An exposed tryptophan is the landmark of this site. It sits on a strand of the target, an IPT/TIG domain-containing protein from Gemmatimonadota, and the residues just after it run from greasy to acidic: valine, leucine, glutamate, aspartate. Elsewhere on the same surface are two arginines, and beside them a loop of glycine, aspartate and two serines. A binder here meets bare hydrophobic surface, both signs of charge and exposed backbone within a small area.

Target sequence: MRRLGVLLLIGVLGACSDEGPVAGAGTLTATLTSPAGAEGAAVLTLFGDGLGAITAVGETEVHARTGDSSTRVVLVHPTGGSLSFAVAVADTTSPPTWVLEDVAGPDDVLRGDLSGYGVEFAR

The starting binder is an antibody Fv, a heavy chain (H:) paired with a light chain (L:). Residues are numbered sequentially along each chain; names without a prefix belong to the target.

Starting binder: VH: EVQLVESGPSLVKPSQTLSLTCSVTGDSVTSRSWNWIRKFPGNKLEFMGYIARNGFALYKPSLKSRISITRDTSKNQYFLQLNSVTAEDTATYYCARAEFYFEHLAAYMDYWGQGTSVTVSS VL: DIQMTQTTSSLSASLGDGITISCRASQDIDDDVNWYQQKPDGTVKLLIYYASNLQSGVPSRFSGSGSGTDYSLTISNLEQEDIATYFCQQYLDYVTTFGGGTKLEIK

Modelled complex:
């Protein structure tokens, strides 16, 4: 009985710690992080092997063109807000690499400096 | 009018680092993406890499281990460093601005520098 | 990498003629092709973007066409200033690649 009790405790603790990223194919949600908060549009280039479908999240409209090893993505928020999209990947522990090509604010004016911008990926 | 001007050494010895500067006028180096392209003897053009508006650079994979592209926003310039050069790096080097055609998410290079010739030789 | 092939490396024509320069991609590039002119002095100029769109300030005697893997640049009513080397470029992928160039000479 002690061996069964120890296994159950380890199993419960292991289950709690297994809430993190899981290797293998799946979908990641990408969100633009903006120093200004709300944005109207953004253009990204994503790269890496095994990039799959790009789909809309929330109010963000998404358009994508897939190349050989990269995908260009445009995000549009109809009224200004958080820009997000979903991307299918071969391994959810290995998010795509990316560069940010362009950002426009809610007034459709291009942002002058994008060095404070980033992209966060989550399951 | 947007103008790009390459500058740097015309002769570099093998194993040294090639360093080039692109000086931009008529536009901000932070308002677009900026490329380095080279043309080999025999007219072959090769994309080397670019620096995006967010300051991240992207490189042709075959060059990734020895290339660096950076910018100086206060001088409105961006730079190429190519380490460990060989005679095969002898080329004319161009800087070029990338622009996007948003209707189709297409890209193109609408302004180019005049090019600077670099010879790698002992 | 996507390979771009211009099989004609040089081409000779007379003033007032029309010519066509061909470019072939190693795979379907979905019209993501651009055309550039490099003058003898080294100056490079964008002519056509996304297969058929004429860049601002480029004369209407230049046109682009094609689809899939096969694309063309047409120059009608050739003028002396058209002496140059012409390059196609695919930009479907971030590792953009260029054709080998076609040098145009005017007799």
């Amino acid at each position: 009985m002690r061996r069964l009790g120890v296994l159950l405790l380890i199993g419960v603790l292991g289950a709690c710690s297994d809430e993190g990223p899981v290797a293998g194919a799946g979908t990641l949600t990408a969100t633009l992080t903006s120093p200004a908060g709300a944005e109207g549009a953004a253009v990204l280039t994503l790269f890496g092997d095994g990039l799959g479908a790009i789909t809309a999240v929330g109010e963000t409209e998404v358009h994508a063109r897939t190349g050989d090893s990269s995908t260009r993505v445009v995000l549009v928020h109809p009224t200004g807000g958080s820009l997000s999209f979903a991307v299918a990947v071969a391994d959810t522990t290995s998010p795509p690499t990316w560069v940010l090509e362009d950002v426009a604010g809610p007034d459709d004016v291009l942002r002058g400096d994008l060095s404070g911008y980033g992209v966060e990926f989550a399951r | 009018e947007v103008q790009l001007v390459e500058s740097g050494p015309s002769l570099v010895k093998p194993s040294q680092t090639l360093s080039l500067t692109c000086s931009v006028t008529g536009d901000s180096v932070t308002s677009r993406s900026w490329n380095w392209i080279r043309k080999f003897p025999g007219n072959k053009l090769e994309f080397m890499g670019y620096i995006a508006r967010n300051g991240f650079a992207l490189y042709k994979p075959s060059l990734k281990s020895r290339i660096s592209i950076t910018r100086d926003t206060s001088k409105n310039q961006y730079f190429l460093q190519l380490n460990s050069v060989t005679a095969e790096d002898t080329a004319t080097y161009y800087c070029a601005r990338a622009e996007f055609y948003f209707e189709h998410l297409a890209a193109y290079m609408d302004y180019w520098g005049q090019g600077t010739s670099v010879t790698v030789s002992s | 990498d996507i390979q771009m092939t211009q099989t004609t490396s040089s081409l000779s024509a007379s003033l007032g003629d029309g010519i066509t320069i061909s470019c072939r991609a190693s795979q379907d590039i979905d019209d993501d092709v651009n055309w550039y002119q490099q003058k003898p002095d080294g100056t490079v100029k964008l002519l056509i973007y996304y297969a058929s769109n004429l860049q601002s300030g480029v004369p209407s005697r230049f046109s682009g066409s094609g689809s899939g893997t096969d694309y063309s640049l047409t120059i009608s009513n050739l003028e002396q200033e058209d002496i140059a080397t012409y390059f196609c470029q695919q930009y479907l992928d971030y590792v953009t690649t260029f054709g080998g160039g076609t040098k145009l000479e005017i007799k």

Nothing here has been tested at the bench: the structures are computed, and each edit is judged by how a structure prediction model scores the resulting interface.

In the starting model, the second heavy-chain loop, CDR-H2, covers the strand from Trp98 to Asp102. CDR-H3 reaches across to Val43, Arg65, Arg72 and Val74. The light chain holds Arg65 and the loop from Gly67 to Ser70. Each step below edits the incumbent, the best design so far.

The first step is H:A52F, in CDR-H2. It ranks far worse, and the starting design remains the incumbent. H:Ala52 is a small residue resting against the target's Val99. The model finds no reliable placement for the phenylalanine that replaces it. A likely reason is size: a large ring is hard to fit where a methyl group sat against the strand.

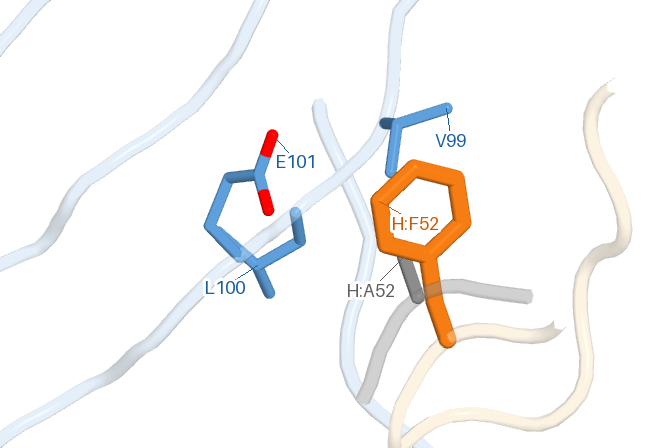
H:A52F, with the old side chain in gray, the new one in orange and the target's Val99, Leu100 and Glu101 in blue. In every panel, a dashed line is a polar contact in that particular model; some don't hold up in repeat predictions, and the text doesn't count them.

The next step, H:F56Q, also falls in CDR-H2. This one ranks better and becomes the incumbent. H:Phe56 lies against Trp98 and Val99. Glutamine keeps both of those contacts, and its side chain adds hydrogen bonds to the backbone of Trp98 and Leu100. That addition probably matters, since a phenylalanine side chain cannot hydrogen-bond in this way. There are costs elsewhere, as H:Thr30 and H:Ser33 lose their hydrogen bonds to Gly112 and Glu101.

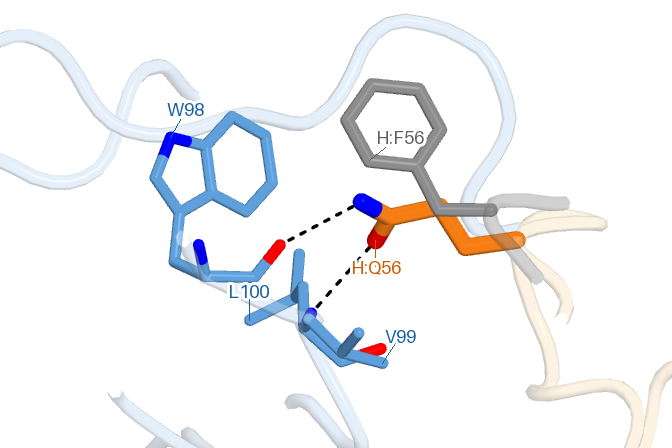
H:F56Q beside the target's Trp98, Val99 and Leu100.

Two edits arrive together in the following step: H:Y50D in CDR-H2 and L:Y50W in CDR-L2. The pair ranks worse, so the incumbent stands. H:Tyr50 both touches and hydrogen-bonds Glu101, whereas the aspartate keeps no steady contact with the target. On the light chain, tryptophan rests against Arg65, which the tyrosine hardly reached. An acidic side chain is a poor match for Glu101, which may explain the result, but the step cannot divide the blame between the two edits.

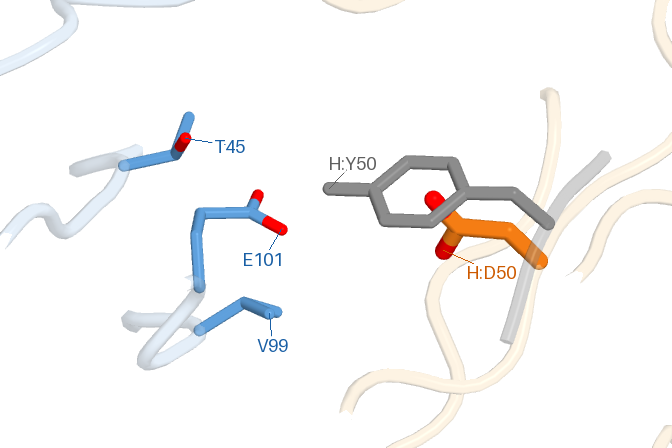
H:Y50D, with the target's Thr45, Val99 and Glu101.

H:R53D reverses a charge in CDR-H2. It ranks worse and is not kept. H:Arg53 forms a salt bridge with Asp102, and its side chain hydrogen-bonds the backbone of Arg111. The aspartate has neither interaction; it still lies against Leu114, but now places a negative charge near the negative Asp102. Swapping attraction for repulsion is the plausible cause.

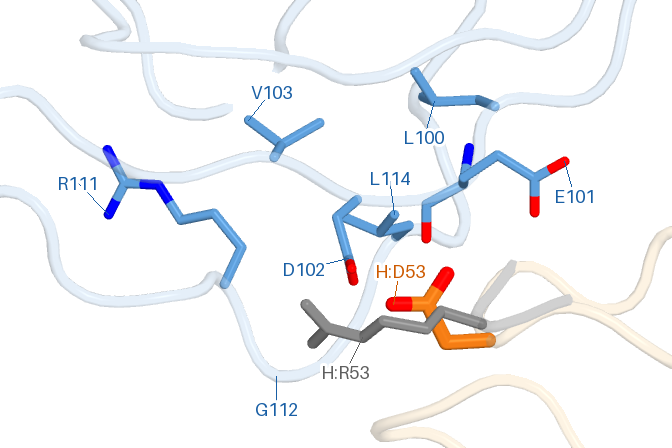
H:R53D among the target's Leu100, Glu101, Asp102, Val103, Arg111, Gly112 and Leu114.

Position 56 comes up again with H:Q56V, applied to the glutamine now in the incumbent. The result ranks worse, and glutamine stays. Valine gives up both hydrogen bonds to the strand backbone along with the contact to Trp98, leaving only a slight touch on Val99. Being shorter and nonpolar, it probably replaces neither the reach nor the hydrogen bonding of glutamine.

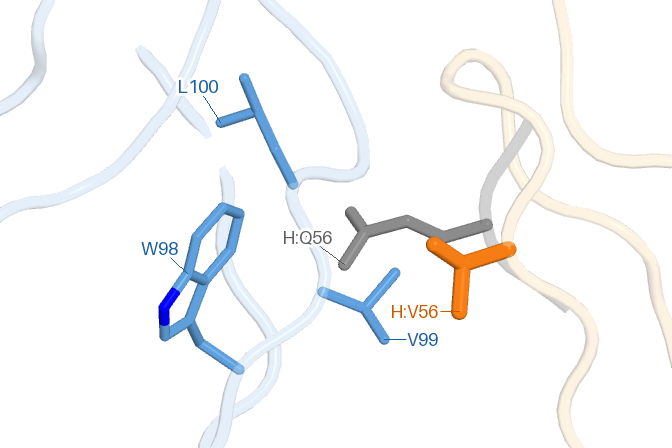
H:Q56V, with the target's Trp98, Val99 and Leu100.

With H:Y50V, the tyrosine of CDR-H2 is tested by itself. The design ranks far worse, and the incumbent is unchanged. The hydrogen bond and the packing against Glu101 both disappear, and valine makes no steady contact in their place. H:Ser33 picks up a hydrogen bond to Glu101, evidently not enough to compensate. A small nonpolar side chain likely cannot do the work of a large one with a hydroxyl group.

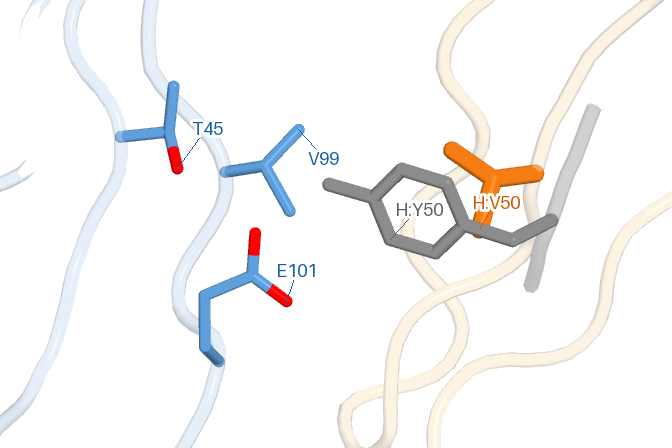
H:Y50V near the target's Thr45, Val99 and Glu101.

The next step pairs two CDR-H3 edits, H:F102W and H:L105H. Together they rank better, and both enter the incumbent. H:Phe102 touches Val43 and Asp102; tryptophan instead covers Ala41, Val43 and Val74. H:Leu105 rests on Ala64, Arg65, Arg72 and Val74, while histidine contacts His63 and Val74. The backbone of residue 105 keeps its hydrogen bond to Arg72 but loses the one to Arg65. Tryptophan's larger aromatic surface may suit the small hydrophobic residues it meets, yet neither edit has been tried alone, so the credit stays shared.

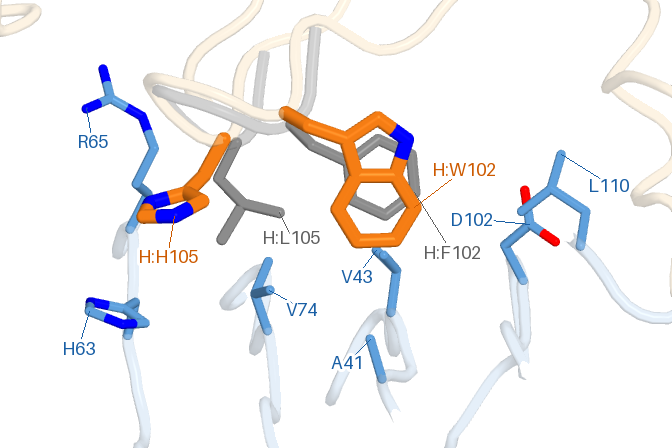
H:F102W and H:L105H, with the target's Ala41, Val43, His63, Arg65, Val74, Asp102 and Leu110.

H:Y50W returns to CDR-H2 with a bulkier aromatic. It ranks worse, leaving tyrosine in the incumbent. Here packing is not what goes missing: tryptophan still lies against Glu101 and also reaches Val99. What it lacks is the hydrogen bond to Glu101, and that loss is the likeliest explanation. It also agrees with the earlier results for valine and, less cleanly, aspartate at this position.

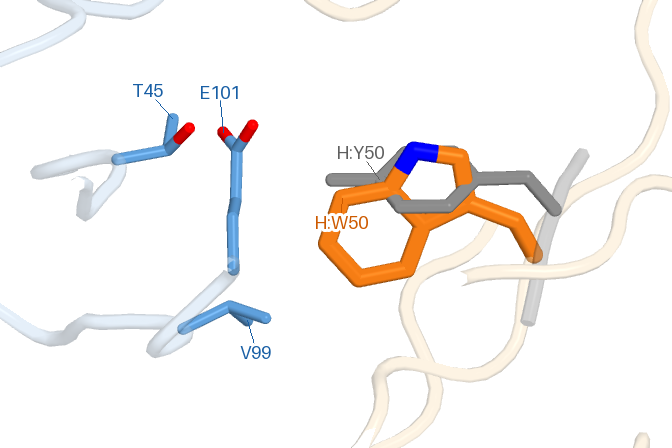
H:Y50W, with the target's Thr45, Val99 and Glu101.

Attention moves to the light chain with L:Y94H, in CDR-L3. The design ranks about the same, and the edit is not carried forward. L:Tyr94 packs against Phe47 and Ser70, and its backbone hydrogen-bonds Ser70. Histidine preserves all of this, then adds contact with Ser69 and hydrogen bonds to both serines. The extra bonds bring no visible gain, and the contacts do not say why.

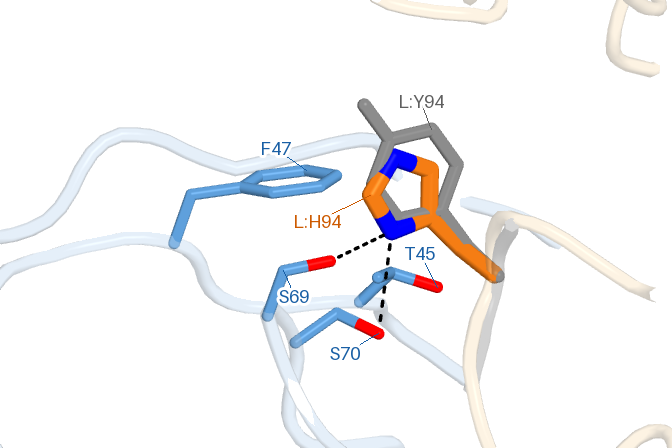
L:Y94H, with the target's Thr45, Phe47, Ser69 and Ser70.

One residue earlier in the same loop, L:D93H ranks far worse and is dropped. L:Asp93 is densely bonded: its side chain hydrogen-bonds the backbone of Asp68, Ser69 and Ser70 as well as the two serines themselves. Histidine only grazes these residues. Nearby light-chain contacts go too, including those of L:Asp1 and L:Ile2 with Asp68. The likely reason is that the larger histidine cannot reproduce the hydrogen bonding of the compact, charged aspartate.

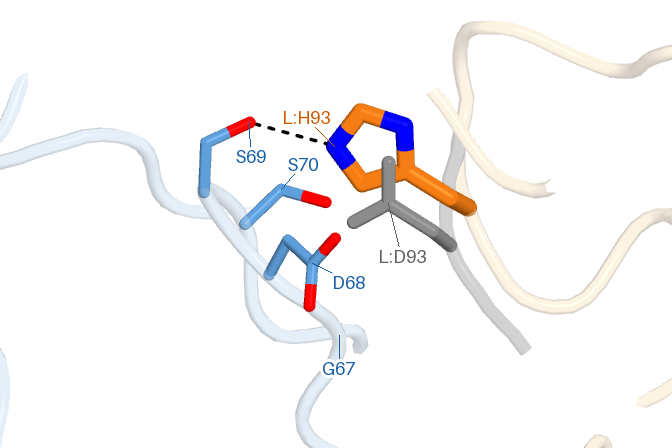
L:D93H at the target's loop of Gly67, Asp68, Ser69 and Ser70.

H:A107F puts a large aromatic into CDR-H3. It ranks better and becomes part of the incumbent. H:Ala107 makes only a faint contact with Arg72, while phenylalanine lies against both Arg72 and Glu101. In the same model, H:Tyr50 touches Val99 again, and the backbone of H:His105 regains its hydrogen bond to Arg65. The added surface of the ring, where alanine offered little, is a reasonable explanation.

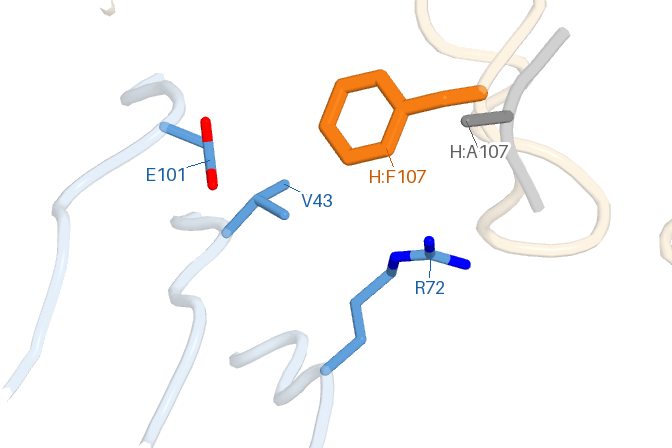
H:A107F beside the target's Val43, Arg72 and Glu101.

L:D32Y changes an acidic residue in CDR-L1. It ranks worse, and the aspartate is retained. L:Asp32 forms salt bridges with both Arg65 and Arg72. Tyrosine still rests on Arg65, but both salt bridges are gone, and the backbone of H:His105 again loses its bond to Arg65. Losing a negative charge between two positive residues probably accounts for the drop.

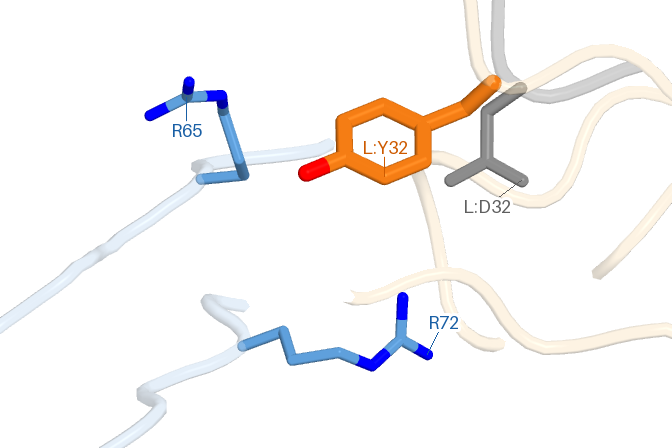
L:D32Y, with the target's Arg65 and Arg72.

Another double edit follows: H:S33I in CDR-H1 and L:L92F in CDR-L3. The combination ranks far worse, and neither edit is kept. At the edited positions little changes. Residue H:33 has only a marginal contact with Glu101 before and after, and L:Phe92 holds on to Thr66 and Gly67 while losing Arg65. The clearer damage is at a distance, where the backbone of H:His105 loses its hydrogen bonds to Arg65 and Arg72. The contacts do not show which edit is responsible.

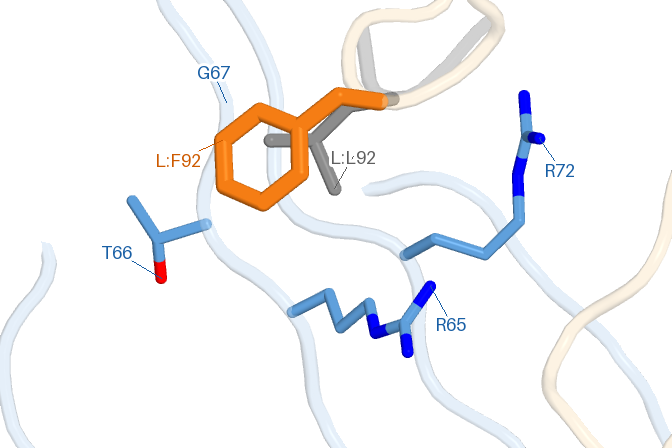
L:L92F, with the target's Arg65, Thr66, Gly67 and Arg72.

L:Y94H is tried once more, now alongside the CDR-H3 changes. Again it ranks about the same, and again tyrosine stays. The contacts shift as before: histidine keeps Phe47 and Ser70 and adds hydrogen bonds to Ser69 and Ser70. The position appears to tolerate either aromatic ring.

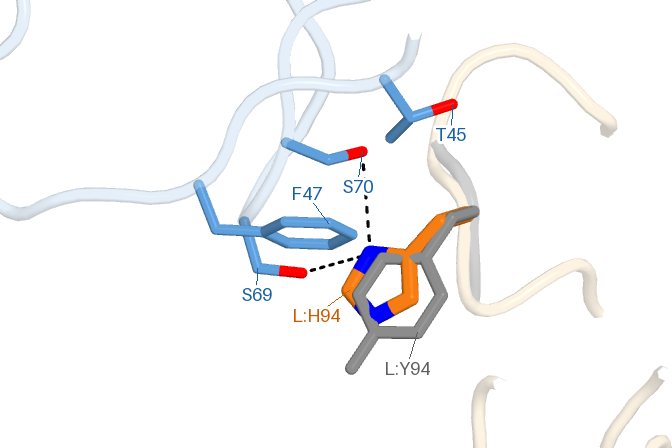
L:Y94H in the later incumbent, with the target's Thr45, Phe47, Ser69 and Ser70.

In H:M109L, one hydrophobic residue of CDR-H3 replaces another. The two designs rank about the same, and methionine remains. Neither side chain has a steady contact with the target, which fits the flat result. The contact between H:Tyr50 and Val99 does drop out, without visible consequence.

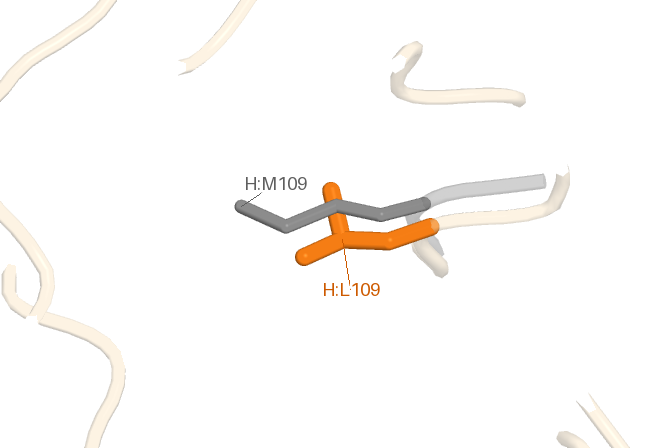
H:M109L, a position with no target residue close enough to be drawn.

L:D30Y alters the other CDR-L1 aspartate. It too ranks about the same, and the incumbent keeps its aspartate. L:Asp30 has a salt bridge with Arg65 and a backbone hydrogen bond to the same residue; tyrosine makes no steady contact. Unlike the loss at L:Asp32, this one seems to be absorbed. Perhaps that is because the backbone of H:His104 now hydrogen-bonds Arg65, and the salt bridges of L:Asp32 are not among the losses.

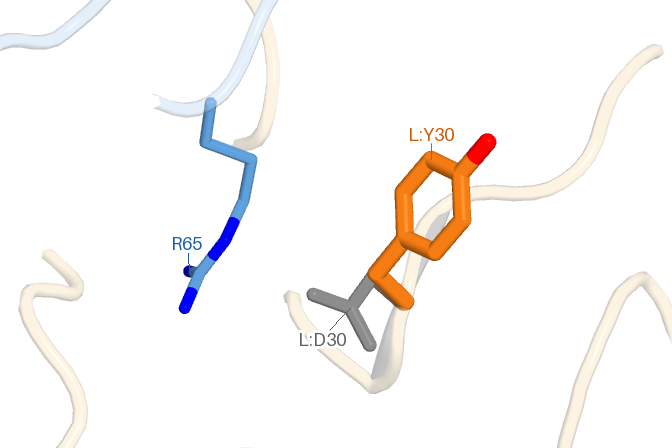
L:D30Y, with the target's Arg65.

The best design overall is therefore the one that carries H:F56Q, H:F102W, H:L105H and H:A107F. It ranks far better than the starting binder, and its interface is predicted with confidence. Whether it binds in reality is unknown.

Best design: VH: EVQLVESGPSLVKPSQTLSLTCSVTGDSVTSRSWNWIRKFPGNKLEFMGYIARNGQALYKPSLKSRISITRDTSKNQYFLQLNSVTAEDTATYYCARAEFYWEHHAFYMDYWGQGTSVTVSS VL: DIQMTQTTSSLSASLGDGITISCRASQDIDDDVNWYQQKPDGTVKLLIYYASNLQSGVPSRFSGSGSGTDYSLTISNLEQEDIATYFCQQYLDYVTTFGGGTKLEIK

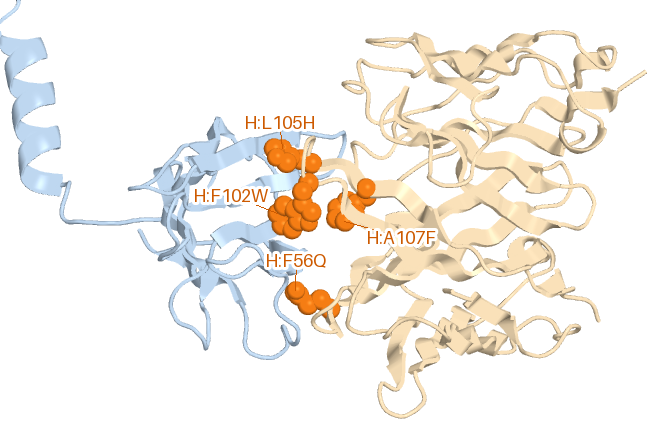
The whole complex of the best design, with the target in pale blue, the binder in pale orange and the side chains that differ from the start as orange spheres.

What this target wants, as far as the predictions go, is a binder matched to each patch in turn. Along the strand from Trp98 to Asp102, they favor tyrosine at H:50, where aspartate (tested only with a second edit), valine and tryptophan all fall short; touching Glu101 is not enough without the hydrogen bond. At H:56 they favor a side chain that can lie against Trp98 and also hydrogen-bond the backbone, as glutamine does and phenylalanine and valine do not. H:53 calls for a positive charge facing Asp102, and an acidic residue there is best avoided. H:52 should stay small, judging by the one large replacement tried.

Across CDR-H3, the predictions favor broad aromatic surface. Phenylalanine at H:107, against Arg72 and Glu101, is supported by a step of its own. Tryptophan at H:102 and histidine at H:105 are supported only as a pair.

On the light chain, L:Asp93 looks hardest to replace, because it bonds so extensively to the loop from Asp68 to Ser70; histidine is a poor substitute. L:Asp32 should keep its negative charge for Arg65 and Arg72. L:Asp30 seems more dispensable, and L:94 accepts tyrosine or histidine. Enlarging H:33 and L:92 together is predicted to be harmful, though which of the two matters is unresolved.

The broader lesson is to match charge with opposite charge, give exposed backbone a polar partner, and add bulk only where the model shows it finding a surface to cover.